Designing a nanobody against a DUF3764 domain

An acidic protein surface is an awkward thing to bind. Carboxylates are comfortable in water, and a binder that covers them has to replace that water with hydrogen bonds or positive charges. The target here, a DUF3764 domain-containing protein from Chloroflexota, posed this problem at a largely helical site. Its acids E12, D13, D15, D22, D26, D74 and D75 lay among the basic R16 and K25 and the nonpolar A19, I20, I72 and I79.

Target sequence: MSTIMVINNTVEDYDRWRAIFDSQKDARLEYGIVQKALYQNKAEPNKVIGIFEVEDMARVQAYMKHIEEAGIMDDAGLIDNQATPVNDVS

Starting nanobody: QVQLVESGGGLVQAGGSLRLSCAASGSVSSINSMGWYRQAPGKQRDFLAVITSKGKAYYADSVKGRFTISRDNAKNTAYLQMNSLKVEDTAVYYCAAFRPGRGGSSYWGQGTQVTVSS

The predicted pose of the binder on its target:
Amino acid sequence: MSTIMVINNTVEDYDRWRAIFDSQKDARLEYGIVQKALYQNKAEPNKVIGIFEVEDMARVQAYMKHIEEAGIMDDAGLIDNQATPVNDVS
Amino acid sequence: QVQLVESGGGLVQAGGSLRLSCAASGSVSSINSMGWYRQAPGKQRDFLAVITSKGKAYYADSVKGRFTISRDNAKNTAYLQMNSLKVEDTAVYYCAAFRPGRGGSSYWGQGTQVTVSS
Repeated sequence: MSTIMVINNTVEDYDRWRAIFDSQKDARLEYGIVQKALYQNKAEPNKVIGIFEVEDMARVQAYMKHIEEAGIMDDAGLIDNQATPVNDVS
Repeated sequence: QVQLVESGGGLVQAGGSLRLSCAASGSVSSINSMGWYRQAPGKQRDFLAVITSKGKAYYADSVKGRFTISRDNAKNTAYLQMNSLKVEDTAVYYCAAFRPGRGGSSYWGQGTQVTVSS
């Protein structure tokens, strides 16, 4: 059973963040994190919304700890990250 | 203001190599990272590589193992060594520089044409 997670990020610069985000696709897959969608706020280009299917939230927490300890969050210019698991109520 | 000037583009046969340079001038102390992108006709701009001020590099999967980004902080210059070039690498190559902080800015060069012939 997988979980859908909505990510709201504020970043210093979208292009810089996106480059490093894209470079981490294989790493995310190793932690059971699959990108389903990615949106950029029309009015605020440095605000990003991501939809991810995740294997479990403990593995997401491990991934976040890994990228923090590796300095990847700082390199990408991540200012704020809000992760919200959601139910499909459609 | 930061100005970026790319050089090193040109015509090369498939399997060949090129080294691109990007010299930054102006308010260069504000730059954290520098990157390389490319755009082929009719396509979206593609990320290739980015390097931090401490020399840590990140690459797009499509160029890993063939392209190497480096920088000389004393010269405020980034380099892209491109090996094993393919016809699909034909594009205009753009240098970017990024200023850190909330509301940070990106600066872009005018681009340099790389053409890979078979």

Residues are numbered sequentially along each chain, without an antibody numbering scheme. All structures and binding effects described here were computed, and none was measured in an experiment.

In the starting model, the binder's CDR2 met the target's D75 through T52, K56 and Y58. In CDR3, the binder's F98 lay against the target's D15 and R16, the backbones of G101 and G104 hydrogen-bonded to E12, and R102 rested on I79. From the framework, F47 covered the target's A19 and R45 paired with D15. Each variant was made from the best design so far, called the template, and compared with it.

1. S33D with K56R was predicted to be neutral. In CDR1, the binder's S33 had only grazed the target's R16, and aspartate formed a salt bridge with it. In CDR2, arginine kept the salt bridge that K56 had made with the target's D75, but lost the hydrogen bond to the backbone of A70. Gain and loss may have cancelled, or an exposed ion pair may have been worth little. The template stayed as it was.

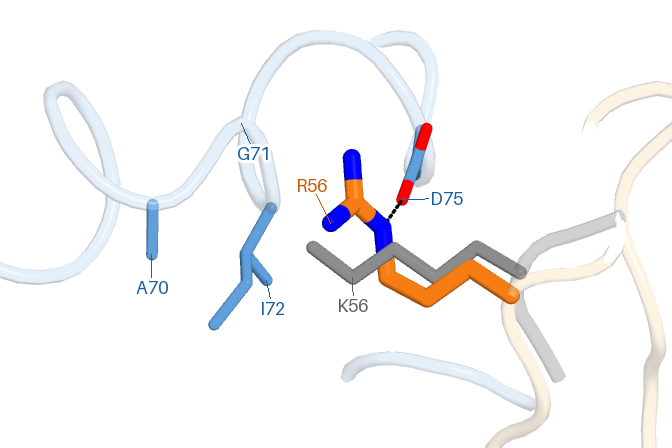
K56R beside the target's A70, G71, I72 and D75, with the old side chain in gray, the new one in orange and target residues in blue. Dashes in these pictures mark polar contacts in a single prediction; the discussion ignores those that don't recur across predictions.

2. The CDR2 edits T52M and Y59R also had a neutral predicted effect. Methionine leaned on the target's D75 as threonine had, and arginine skimmed the target's S23 as lightly as tyrosine. Elsewhere, the binder's R45 lost its salt bridge to D15. Neither longer reach at 52 nor charge at 59 found a new partner, and the edits were dropped.

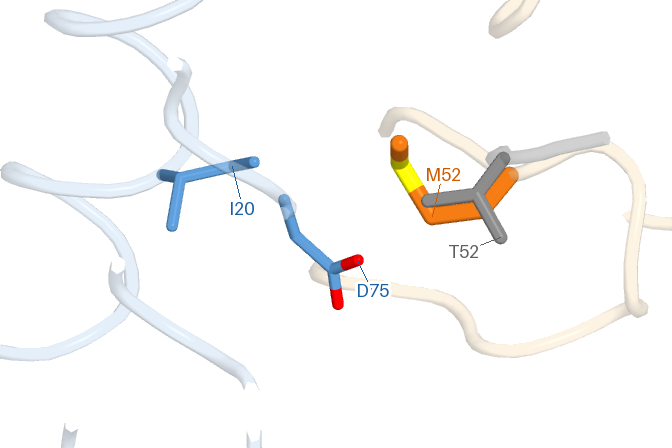
T52M with the target's I20 and D75.

3. Putting R102Y and G104Y into CDR3 was predicted to be strongly deleterious. R102 had rested on the target's I79, and G104 had made a backbone-to-backbone hydrogen bond with E12. The variant could not be placed reliably on the target, so its new contacts were unknown. A ring at 104 may have crowded that close approach, and losing the arginine removed a positive charge from a loop facing acids. Either could have been responsible.

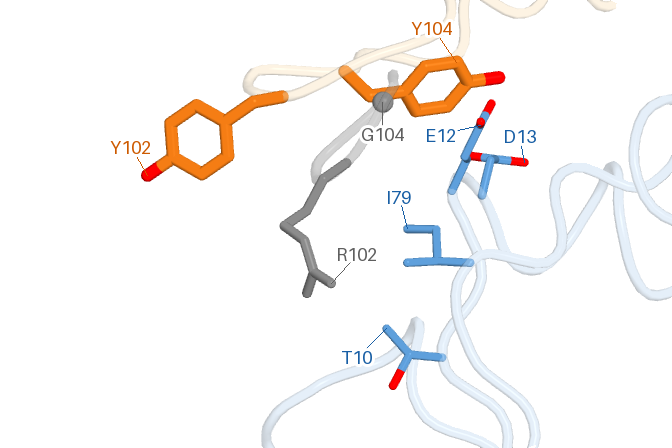
R102Y and G104Y, laid onto the template's pose, near the target's T10, E12, D13 and I79.

4. For T52S with S106D, the prediction was strongly deleterious. The binder's T52 had touched the target's D75, while S106 in CDR3 sat at the fringe of D13 and D15. No dependable binding geometry emerged. Serine removed only a methyl group at 52, whereas aspartate at 106 brought a negative charge toward the target's carboxylates, making repulsion the more plausible cause.

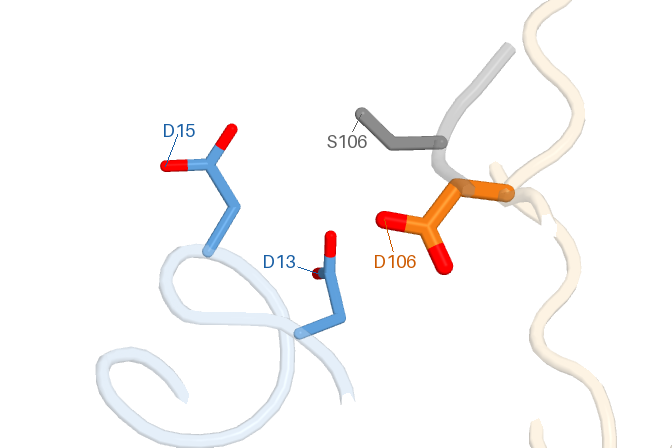
S106D next to the target's D13 and D15.

5. Pairing T52S with P100G came out neutral in the prediction. Serine retained only a faint contact with the target's D75. In CDR3, proline had brushed E12 and R16, and glycine brushed E12 and D74. The binder shifted, bringing its framework Y37 against the target's D13 while losing the R45 salt bridge to D15 and the hydrogen bonds from K56 to A70 and Y58 to D75. The edits were not kept, but the tolerance of T52S here strengthened the case against S106D.

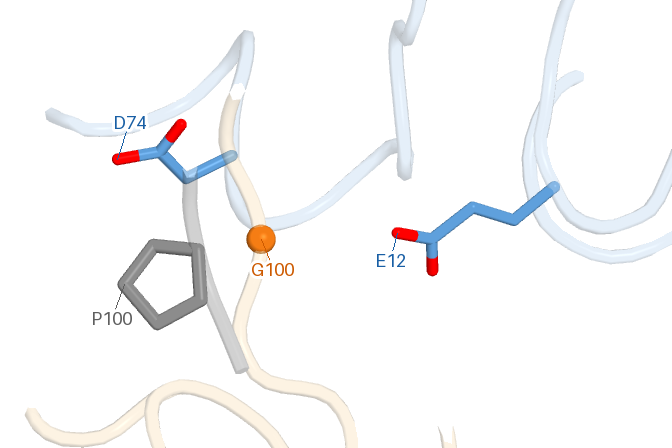
P100G near the target's E12 and D74, with the old binder laid onto the new pose.

6. Y58H together with F98E was predicted to be strongly deleterious. The binder's Y58 had lain against the target's I20 and D75 and hydrogen-bonded to the latter, and F98 had covered D15 and R16. The modelled complex became uncertain. Histidine is shorter and more polar than tyrosine, and glutamate replaced a broad nonpolar face with an acid close to D15. Both were plausible liabilities, and this variant could not separate them.

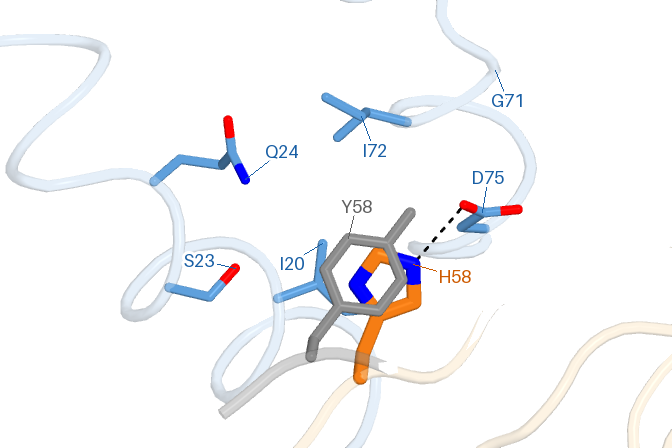
Y58H among the target's I20, S23, Q24, G71, I72 and D75.

7. The combination of Y58F and G101N was likewise strongly deleterious in the model, leaving no trustworthy pose. Phenylalanine kept the ring at 58 but lacked the hydroxyl that had bonded to the target's D75. Asparagine added a side chain at 101, where the binder's backbone had bonded to E12. Glycine can adopt backbone angles that other residues resist, so this edit may have distorted the loop.

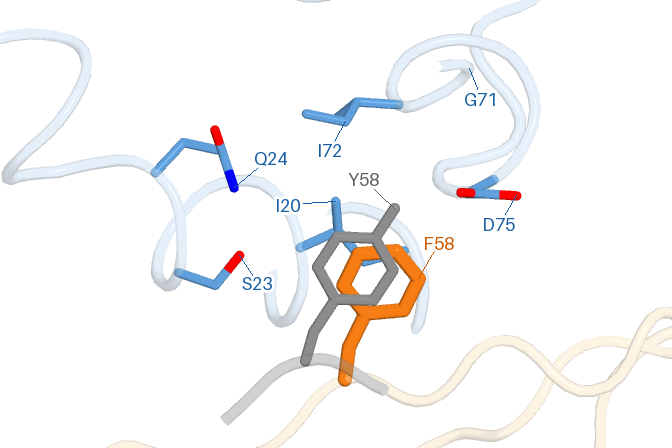
Y58F with the target's I20, S23, Q24, G71, I72 and D75.

8. Y59F with G101L was predicted to be deleterious, though less severely. Here too the binder's placement was unresolved. Y59 had made only glancing contact with the target's S23 and had already tolerated arginine. Suspicion therefore fell on the leucine, which may have disturbed the backbone hydrogen bond from 101 to E12.

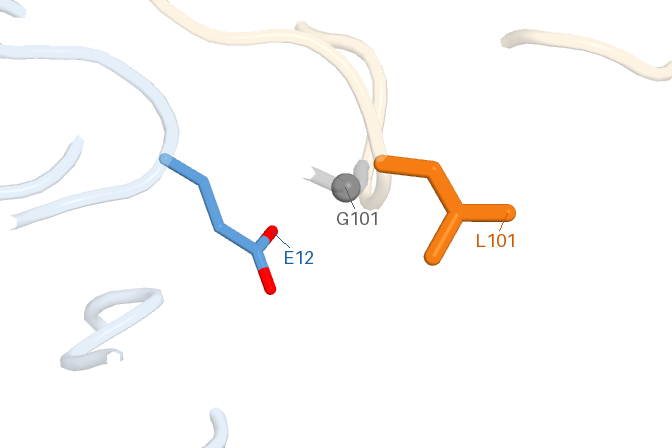
G101L, laid onto the template's pose, beside the target's E12.

9. A strongly deleterious effect was predicted for Y58S with G101W. Serine removed the ring that had covered the target's I20, and its hydroxyl was probably too short in reach for D75. Tryptophan put the largest side chain where the backbone had approached E12. With no credible complex to inspect, either explanation remained possible.

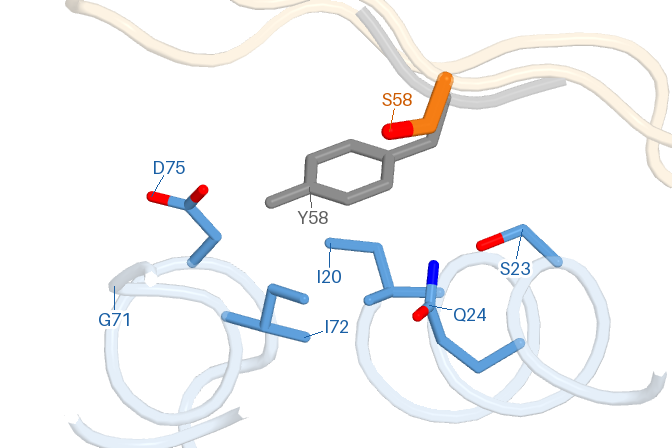
Y58S, laid onto the template's pose, among the target's I20, S23, Q24, G71, I72 and D75.

10. The edits K56Y, G101D and S106K were jointly predicted to be strongly deleterious, and no binding mode could be assigned with confidence. Tyrosine could not replace the salt bridge from K56 to the target's D75, and aspartate at 101 placed an acid beside E12. Lysine at 106 might have suited the target's D13 and D15, but any benefit was hidden. The starting design remained the template.

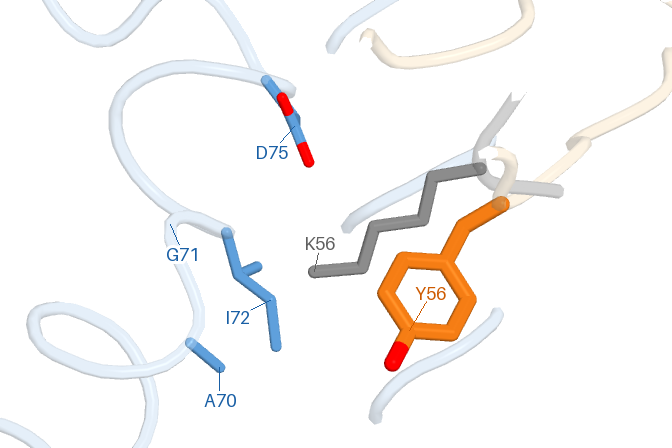
K56Y near the target's A70, G71, I72 and D75.

11. S33Y with Y59T was predicted to be beneficial. Where the binder's S33 had hardly reached R16, tyrosine lay against both R16 and D75 of the target, although T52 lost its own contact with D75. Threonine at 59 stayed at the margin of S23. The gain probably came from filling space at 33, since a ring can lie along the flat end and carbon chain of an arginine. This variant became the template.

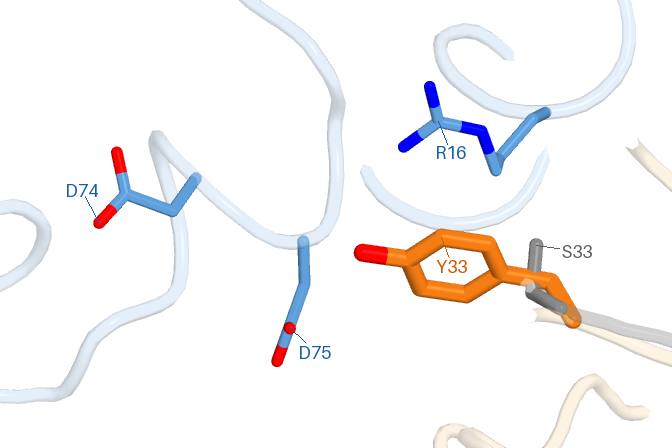
S33Y with the target's R16, D74 and D75.

12. Introducing G104R and S106H was predicted to be strongly deleterious. In the template, G104 had only skirted the target's E12 and D13, and S106 had skirted D13 and D15. Arginine looked like a good match for those acids, yet the variant had no well-defined pose. Both replacements of G104 had now accompanied a large loss, suggesting that the loop needed glycine's small size or flexibility, though histidine could also have contributed.

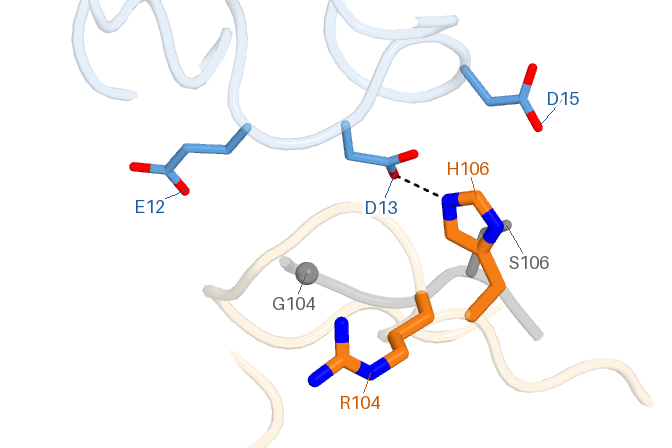
G104R and S106H near the target's E12, D13 and D15.

13. T59Y, which restored the original tyrosine, and G103N in CDR3 together gave a beneficial prediction. Position 59 still only grazed the target's S23. G103 had brushed E12, and asparagine made no lasting target contact. The edited residues' contacts did not explain the gain, but the binder's S106 acquired a hydrogen bond to the target's D13, perhaps through a subtle change in the loop. Both edits went into the template.

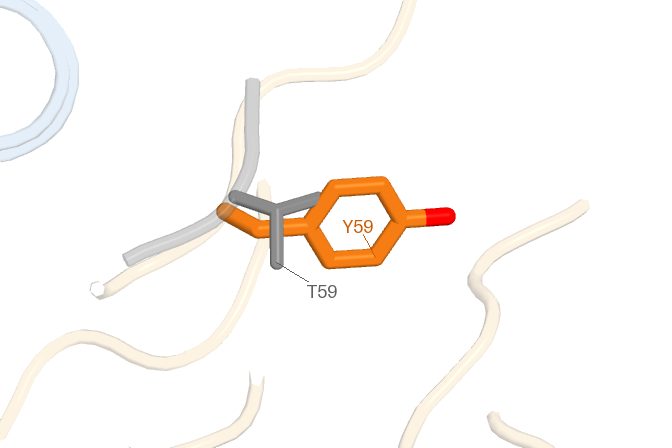
T59Y, with no target residue close enough to be drawn.

14. Y33I with S106N was also predicted to be beneficial. Isoleucine kept the contact with the target's R16 while releasing D75. The binder's T52 returned to D75, and V50 regained contact with I20, so the smaller side chain may have let CDR2 settle closer. Asparagine at 106 kept the hydrogen bond to the target's D13 and also nestled against it, offering a donor without aspartate's charge. The pair was carried forward, with the credit undivided.

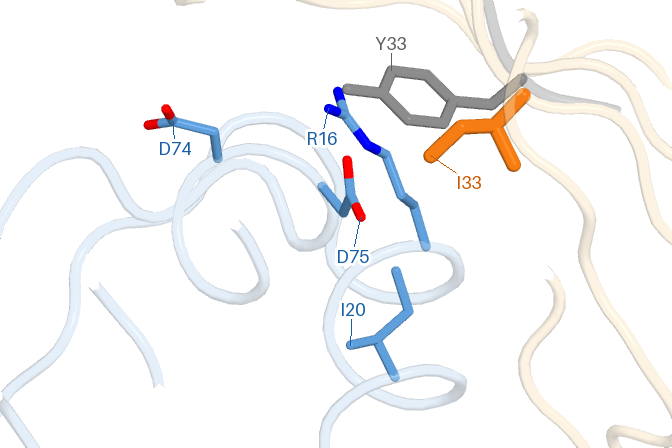
Y33I with the target's R16, I20, D74 and D75.

15. The CDR2 pair V50I and Y58D had a strongly deleterious predicted effect, and its position on the target was uncertain. V50 had touched the target's I20, while Y58 had spread across I20, S23, I72 and D75 and hydrogen-bonded to D75. Aspartate removed that ring and introduced a like charge near D75. This seemed the likelier cause, although the extra carbon at 50 may have added crowding.

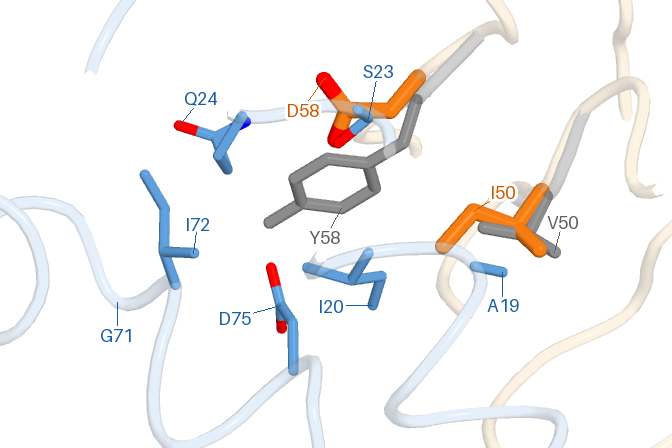
V50I and Y58D, laid onto the template's pose, among the target's A19, I20, S23, Q24, G71, I72 and D75.

16. Combining T52S, K56R and P100R was predicted to be beneficial. Serine loosened the contact with the target's D75. Arginine at 56 kept both the D75 salt bridge and the hydrogen bond to the backbone of A70, and added contact with G71. P100 had only brushed E12 and R16, whereas R100 formed a salt bridge with the target's D74, despite lying near the positive R16. The binder's Y58 lost contact with S23, and W108 with D15. T52S and K56R had each appeared in neutral variants, which pointed toward P100R without isolating it. All three edits were kept.

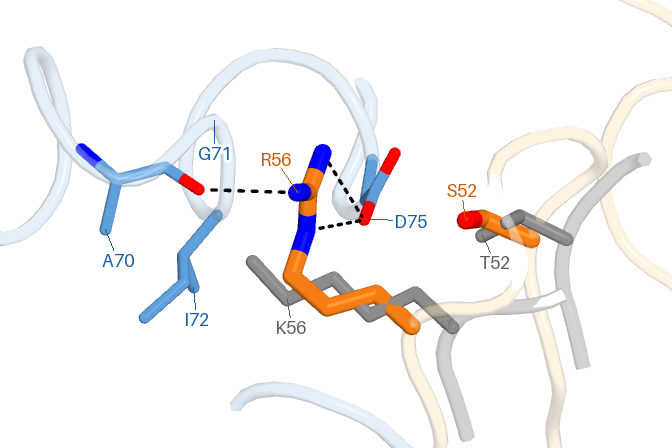
K56R and T52S near the target's A70, G71, I72 and D75.

Variant 16 was the best design overall, with a confidently modelled interface and a large predicted improvement over the start. It differed from the starting nanobody by S33I, T52S, K56R, P100R, G103N and S106N.

Final nanobody: QVQLVESGGGLVQAGGSLRLSCAASGSVSSINIMGWYRQAPGKQRDFLAVISSKGRAYYADSVKGRFTISRDNAKNTAYLQMNSLKVEDTAVYYCAAFRRGRNGSNYWGQGTQVTVSS

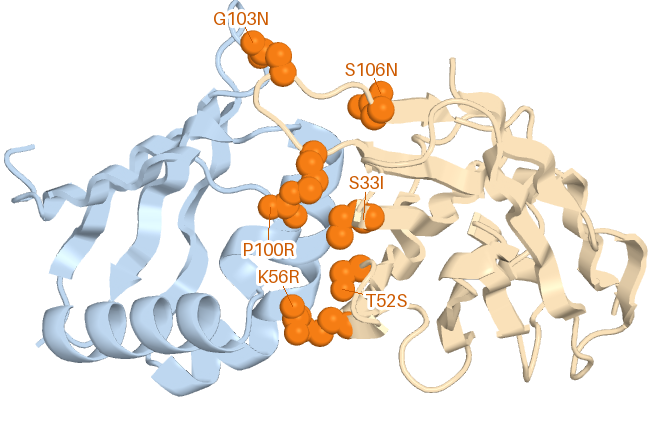
The final complex, with the target in pale blue, the binder in pale orange and side chains that differ from the start as orange spheres.

For this target, the predictions favored nonpolar cover on the helical face, with donors and positive charges aimed at the surrounding acids. In the final model, the binder's F47 and V50 covered the target's A19, with V50 also reaching I20, while I33 and F98 lay against R16. Tyrosine at 58 joined contact with I20 and I72 to a hydrogen bond with D75. Arginines at 56 and 100 paired with the target's D75 and D74, and a neutral donor at 106 served D13. The binder's G101 held E12 through its backbone, and R102 rested on I79. Positions 52 and 59 were more forgiving.

The predictions argued against replacing Y58, G101 or G104, and against adding acids at 58, 98, 101 or 106, close to the target's own. Those edits always came with others, so the warnings rest on recurring patterns and chemistry. The favored binder kept its aromatic contacts and those glycines, and placed positive charge where a long side chain could reach a carboxylate.